# Reshaping a minibinder against a VCBS repeat-containing protein

Target, a VCBS repeat-containing protein from Aminipila, possibly a single domain: MVAAIFHAVPLDYGTQFRMKGDINGNGVTEEYELTNSVLTIREDGKLLWKSPEGYHIDSFALGDVDNDGKDNLVISLWKKGSFGDVQPFWHKGRNKDYKNHLFVYKLEGEILKSVWCSSNLDNPIVSFTIRDADGDGNMELVVKEGEYKKIDKDKYTYDPKGVVRNTVWKWKGWGFYLEDSSKA

Starting binder, 66 residues: MILIITKRELKKFDLPPDAEWVKVYDLDGNLLAGGNFKYVLGNSTKMDPDLFDESTLDEKVKVEIK

Predicted starting complex, target first:
């Protein structure tokens, strides 16, 4: 079962959400806590990971989105610039826009490892879920996409008056490829 | 397009702006990096974080681009 958390407003500080999982498969439950846009992962009280400064996380989910049989941590976040710590070699013109991203992680033992970190998304994520949307036994990323509103130089937020649409994405080893889109 | 170039040259390489995808292999055929830019969520990318390790910059790679 995959739980999805809708949180479309990047400035909703003080919202607290907790979830438990065992995504490293060691039989000891991890506790995921999202508070003031900061996500922490604890196991038996030990802090395993805290989201970096500059990440404003608005939602997360646990699920096997890359279809390797092990659950991922998937986060929707707002930050300045594309990608995570590793920049692809073709990313020459540093995009400084503050926009929405989707990042996929795997917890291996006590170490949270990046699986895939998106560029600035063309459309912000209003909400997302991880489920078998087409009945094929593999998980898909099901996204409710919105529109951006520019609020300052290089800074964007979710436009609450914008059009919303549903899209379905399949993991294909290097990230997500569009499978379907429809009106919300 | 297929190129065989050093990693040093790859660092300076300008990807065509209308490219649909790029793949980088070592000469043994192992995939080192790649990107897809069409019909993807937020650029579909993979790159070995040690790709440009200083000791390997004179090694050659095969670059495929569409």
């Amino acid at each position: 079962m995959v739980a999805a958390i809708f949180h479309a407003v990047p400035l909703d500080y003080g919202t607290q959400f907790r979830m438990k999982g065992d995504i490293n498969g060691n039989g000891v439950t991890e506790e995921y806590e999202l508070t003031n846009s900061v996500l922490t992962i604890r196991e038996d009280g030990k802090l395993l990971w805290k989201s970096p400064e500059g990440y404003h996380i608005d939602s997360f989910a646990l699920g096997d989105v890359d279809n390797d049989g092990k659950d991922n941590l998937v986060i929707s976040l707002w930050k300045k610039g594309s990608f995570g710590d590793v920049q692809p070699f073709w990313h020459k013109g540093r995009n400084k826009d503050y926009k929405n991203h989707l990042f996929v992680y795997k917890l291996e033992g006590e170490i949270l490892k990046s699986v895939w970190c998106s560029s600035n998304l063309d459309n912000p994520i209003v909400s997302f879920t991880i489920r078998d949307a087409d009945g094929d036994g593999n998980m898909e990323l099901v996204v409710k996409e919105g529109e951006y509103k520019k609020i300052d130089k290089d800074k964007y937020t979710y436009d609450p008056k914008g059009v919303v649409r549903n899209t379905v994405w399949k993991w294909k080893g290097w990230g997500f490829y569009l499978e379907d889109s429809s009106k919300a | 397009m297929i190129l065989i170039i050093t990693k040093r040259e790859l660092k300076k390489f300008d990807l065509p702006p209308d490219a649909e995808w790029v793949k980088v292999y070592d000469l043994d055929g192992n995939l080192l990096a790649g990107g897809n830019f069409k019909y993807v969520l937020g650029n579909s990318t993979k790159m070995d974080p040690d790709l440009f390790d200083e000791s390997t910059l004179d090694e050659k790679v095969k670059v495929e681009i569409k």

The site is rich in aromatic side chains. Target loops present F83, F89, W90 and W174, while target strands supply W116, W169, F176 and Y177. The binder meets them largely through residues 36–47, which run from its third strand through a loop into its fourth. All structures and outcomes here come from computation rather than measurement. Each candidate is compared with the reference, the best design so far.

## Y39D, N43Q and S44T

Carrying Y39D, N43Q and S44T, the binder is predicted to bind better than the starting design. Binder Q43, longer than asparagine, adds a hydrogen bond to target W90. Binder T44 trades serine's hydrogen bonds for extra packing against target G175, while D39 preserves the backbone bond to target L178. The replacements are carried forward together, their separate contributions unknown.

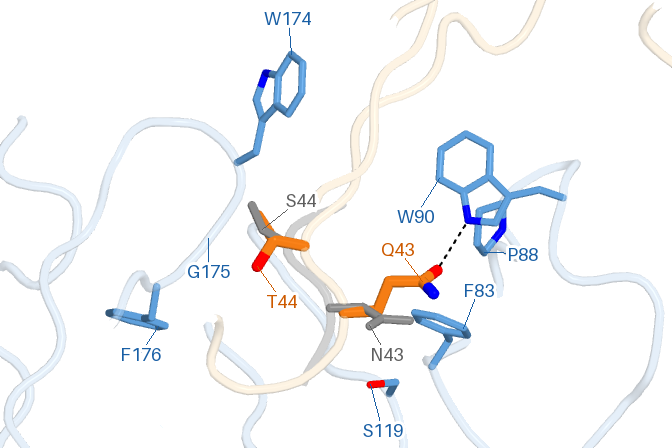
N43Q and S44T near target F83, W90 and W174, with old side chains gray, new ones orange and target residues blue. Only one of the repeated predictions is pictured each time, with dashes for its possible hydrogen bonds; the text counts only contacts that most of the models share.

## N36Y and V40T

Predicted affinity with N36Y and V40T improves on the reference. In the binder's third strand, Y36 gives up asparagine's hydrogen bond to target Y177 but lies against both Y177 and W174, plausibly a good use of an aromatic ring. Binder T40 touches target Y177 as valine did. Both join the reference.

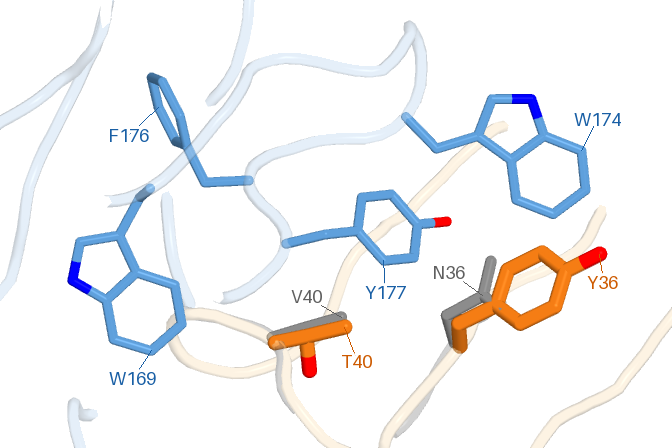
N36Y and V40T beside target W174, F176 and Y177.

## K11R and L51F

Our model estimates that K11R and L51F diminish binding. Binder helix position 11 still bonds to target K92 through its backbone. Binder L51 only grazed target F89, and phenylalanine finds no lasting partner. Binder A33 loses target F89 as P49 gains target V86, leaving no clear cause. Neither replacement is kept.

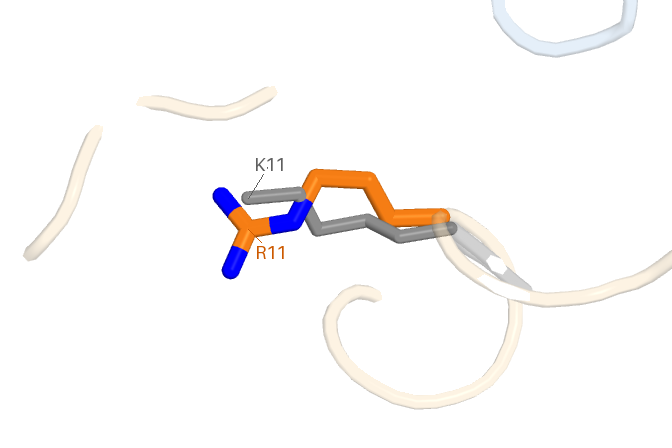
K11R, with no target residue near enough to draw.

## T45Y and M47Q

The T45Y and M47Q variant is predicted to bind the target better. In the binder's fourth strand, Y45 retains threonine's contacts, extends to target V86 and W116, and hydrogen-bonds to the backbone of target C117. Binder Q47 rests on target P88 and F89 as methionine did, but its amide also bonds to the backbone at Q87 and F89. Combining packing with hydrogen bonding probably suits this surface. This becomes the reference.

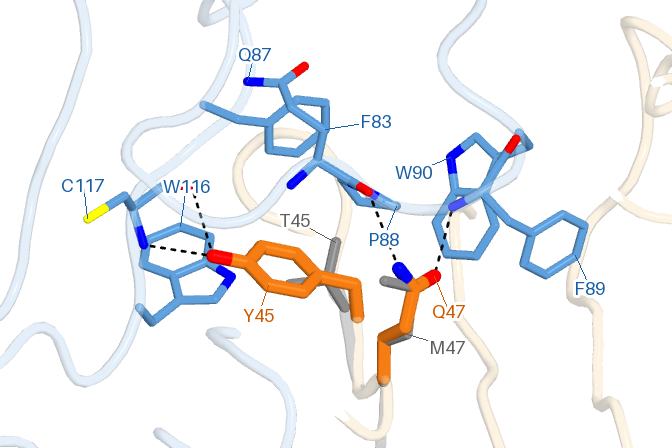
T45Y and M47Q among target Q87, F89, W116 and C117.

## F37A and Y45S

F37A and Y45S, placed in the reference, seem strongly unfavorable to predicted binding. Binder A37 hardly reaches target W90, which phenylalanine covered. Binder S45 loses packing with target F83, V86 and W116, and the bonds to C117 and W174. The binder shifts position, perhaps for want of these rings. The reference stands.

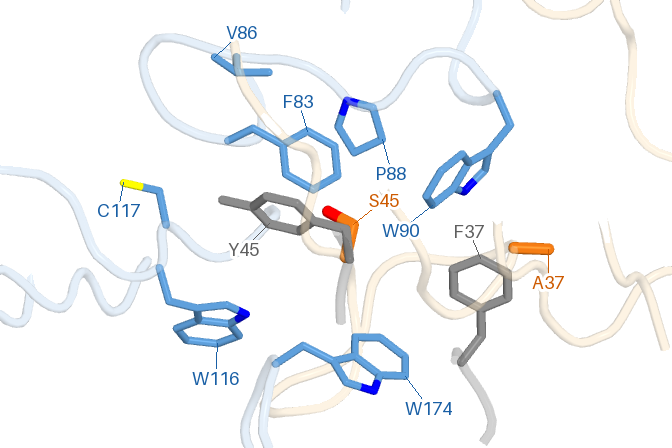
Y45S and F37A near target F83, W90 and W116.

## F13Q and Q43K

Relative to the reference, F13Q and Q43K greatly weaken the modelled association. Binder position 13 keeps its backbone bond to target K92. Binder K43 holds only a backbone bond to target S119, losing its packing and its bonds to W90 and W116. A charged amine may substitute poorly for an amide here. Both are dropped.

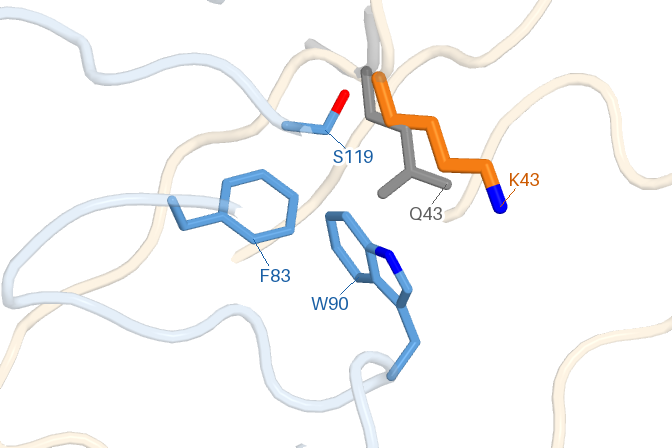
Q43K beside target F83, W90 and S119.

## L41M and Q43M

With L41M and Q43M, the binder is expected to bind far worse. Binder L41 sits in a hydrophobic pocket of target W116, L121, W169 and F176, and methionine additionally reaches L102 and L141. Binder M43 touches target W90 without glutamine's hydrogen bond. That loss, or methionine's flexibility, may outweigh the extra packing. The reference is unchanged.

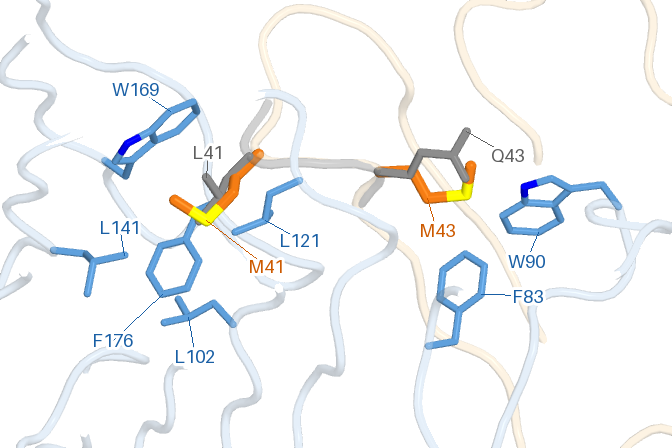
L41M and Q43M among target W90, L121, W169 and F176.

## L10F and K12R

For L10F and K12R, computed affinity declines sharply. In the binder's helix, F10 meets target F89 as leucine did, and position 12 remains at the fringe of target K92. Binder V22 loses target F89, hinting at disturbed packing, though the contacts explain little. Neither is retained.

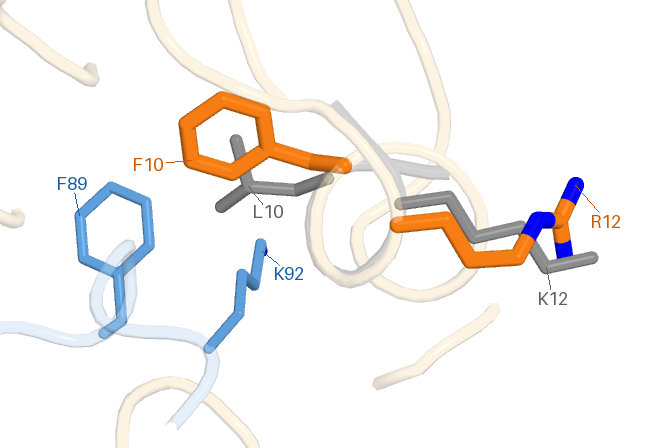
L10F and K12R near target F89 and K92.

## K12Q, G34Y and L41Y

The model estimates that K12Q, G34Y and L41Y reduce binding substantially. Binder Q12 stays peripheral, and Y34 gains packing on target W174, although replacing a strand glycine can crowd a fold. Binder Y41 reaches target L102 and L141 but loses W116, and its hydroxyl may be ill suited to the nonpolar pocket. The candidate is set aside.

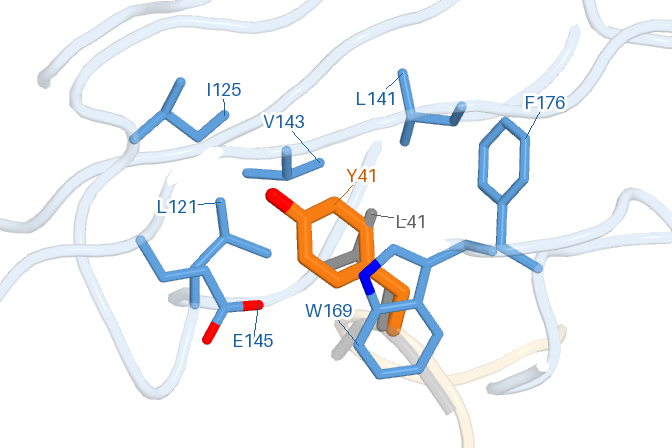
L41Y among target L121, L141, W169 and F176.

## A33V, F37L and F52N

The A33V, F37L and F52N variant binds far worse in the prediction. Binder V33 adds contact with target W90, which L37 still touches, but binder N52 lets go of target F89. Binder Q43 and Y45 also lose contact with target W116. Removing aromatic cover from the target loop may be costly. The reference stays.

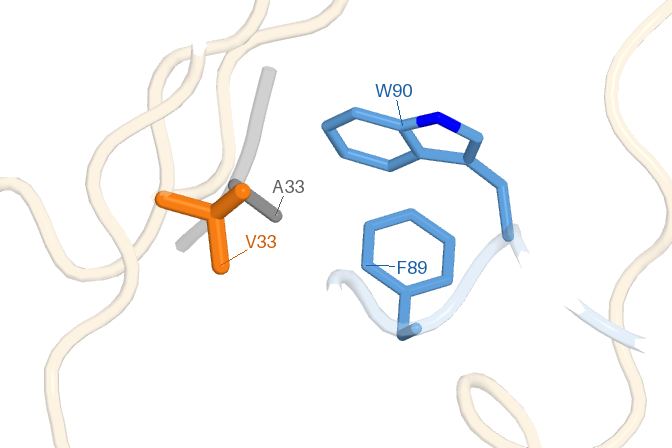
A33V against target F89 and W90.

## Q47M and F52N

Q47M and F52N appear unfavorable to modelled binding. Restoring methionine at binder position 47 preserves packing on target P88 and F89 but removes the hydrogen bonds to that loop's backbone. Binder N52 again leaves target F89. Either loss could be responsible, and neither replacement is adopted.

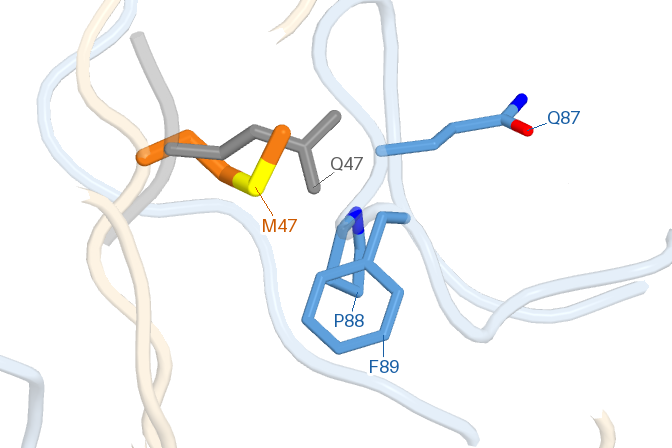
Q47M alongside target Q87, P88 and F89.

## Y36R and L41F

Against the reference, Y36R and L41F weaken the predicted association. Binder R36 keeps target Y177 but loses W174. Binder F41 extends to target L102, I125, L141 and V143 while leaving W116. As with methionine and tyrosine, reaching more of the pocket brings no evident benefit. Both are discarded.

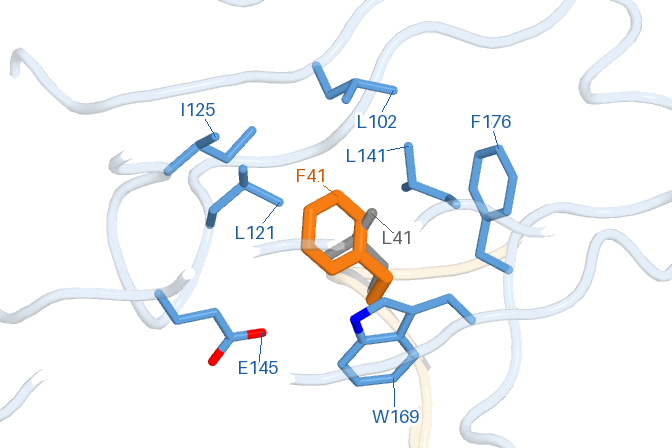
L41F among target L102, I125, L141 and W169.

## L10W and K11W

Bearing L10W and K11W, the binder is predicted to bind much worse. Binder W10 still touches target F89, and W11 keeps the backbone bond to target K92, so the bulk finds no new partners. Binder V22 loses target F89 and Q43 loses target W116, possibly through subtle repacking. The reference holds.

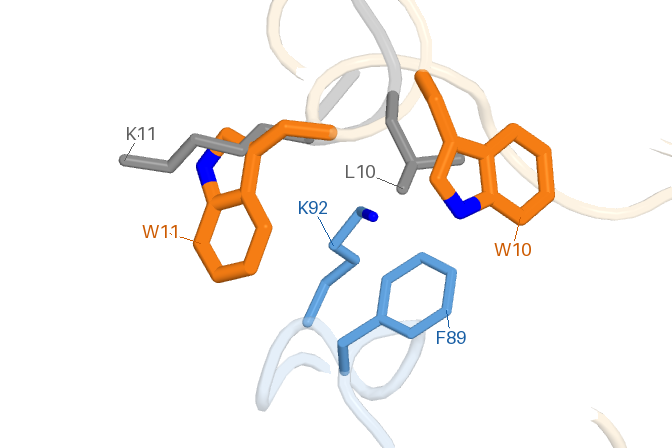
L10W and K11W near target F89 and K92.

## L10I, Q43G and Y45R

Expected affinity with L10I, Q43G and Y45R falls steeply. Binder I10 scarcely reaches target F89, and G43 has no side chain to engage target F83 or W90. Binder R45 keeps tyrosine's hydrogen bonds but loses target V86 and W116. New bonds from binder G42 to target S119 apparently cannot compensate. None is carried forward.

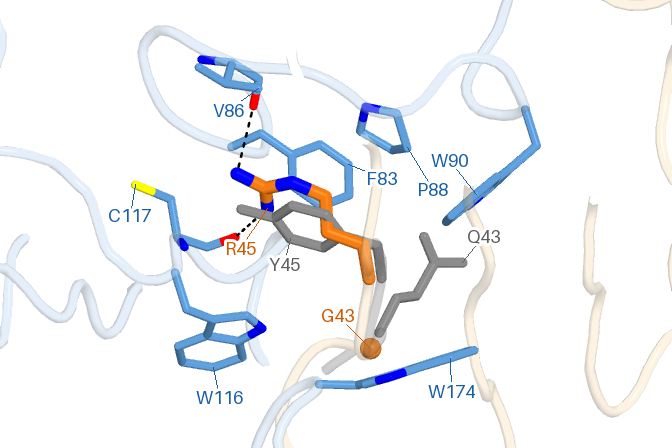
Y45R and Q43G near target F83, V86, W90 and W116.

## L10V and T40W

Our model estimates that L10V and T40W greatly diminish binding. Binder V10 keeps target F89, while W40 spreads beyond target Y177 to K172, W174, G175 and F176. Binder Y36 loses target Y177, suggesting competition for that surface, and K11 and V22 lose target K92 and F89 respectively. The reference remains.

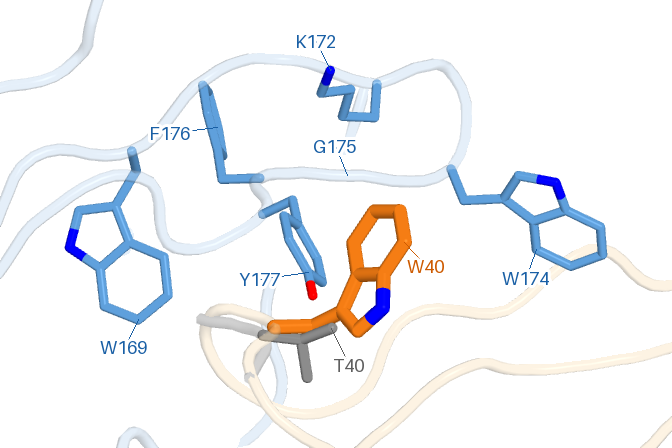
T40W beside target K172, W174 and Y177.

## L15F, K46W and Q47P

The L15F, K46W and Q47P variant is predicted to bind far worse. It cannot be placed reliably on the target, so its contacts are unknown. In the reference, these binder positions meet target W90, W174 and the Q87–F89 stretch, respectively. Proline removes glutamine's amide and may distort the strand, but the cause is uncertain. All are rejected.

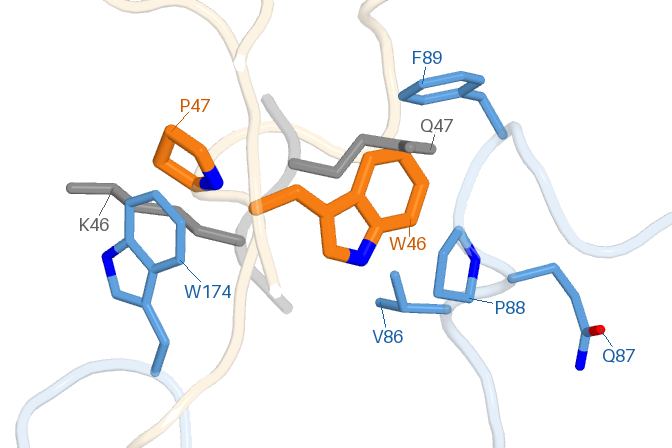
Q47P and K46W, laid onto the earlier design's pose, near target Q87, F89 and W174.

## F13L and L31V

F13L and L31V seem favorable to predicted binding when placed in the reference. Both shrink hydrophobic side chains in binder loops. L13 keeps the backbone bond to target K92, and V31 still rests on target W174, so the contacts do not explain the gain. Both are kept.

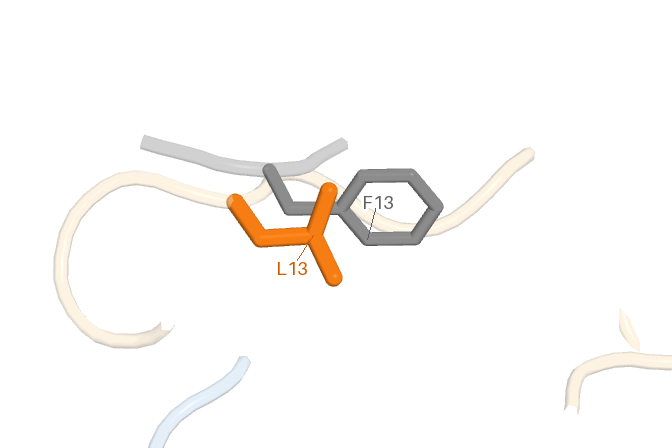
F13L, with no target residue close enough to show.

## The resulting design

The best design carries F13L, L31V, N36Y, Y39D, V40T, N43Q, S44T, T45Y and M47Q. It is predicted to bind far better than the starting binder, with a confidently modelled interface.

Its sequence: MILIITKRELKKLDLPPDAEWVKVYDLDGNVLAGGYFKDTLGQTYKQDPDLFDESTLDEKVKVEIK

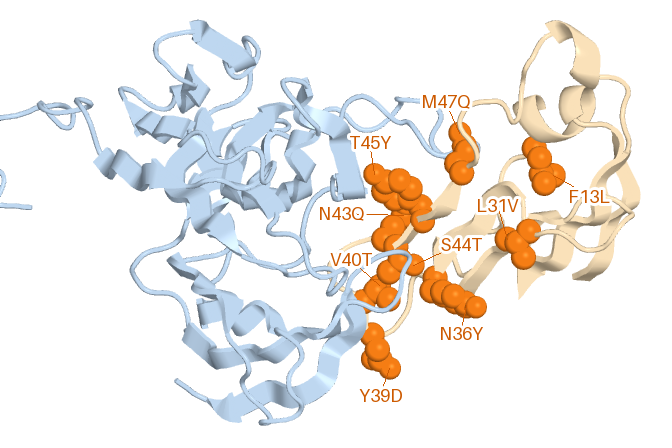
The whole final complex, with the target pale blue, the binder pale orange and side chains that differ from the start as orange spheres.

## What this target wants

The predictions favor broad packing on the target's aromatic residues, supported by well-placed hydrogen bonds. Because replacements always came in groups, preferences at individual positions are inferences.

Binder positions 41, 43, 45 and 47 carry the core. They favor leucine at 41 for the target's W169 and F176 pocket, glutamine at 43 to bond with target W90, tyrosine at 45 to span target F83, W90 and W116, and glutamine at 47 to bond with the target's loop backbone. Around them, binder Y36 and T44 cover target W174 and Y177, binder F37 covers target W90, and binder L10 and F52 rest on target F89. The binder backbone at 39, 41 and 45 pairs with target L178, F176 and W174.

The predictions discourage stripping rings from binder positions 37, 45 and 52, removing the amides at 43 and 47, exchanging the leucines at 10 and 41, and putting tryptophan at 40. Here, a side chain that touches more of the target does not by itself signal stronger predicted binding.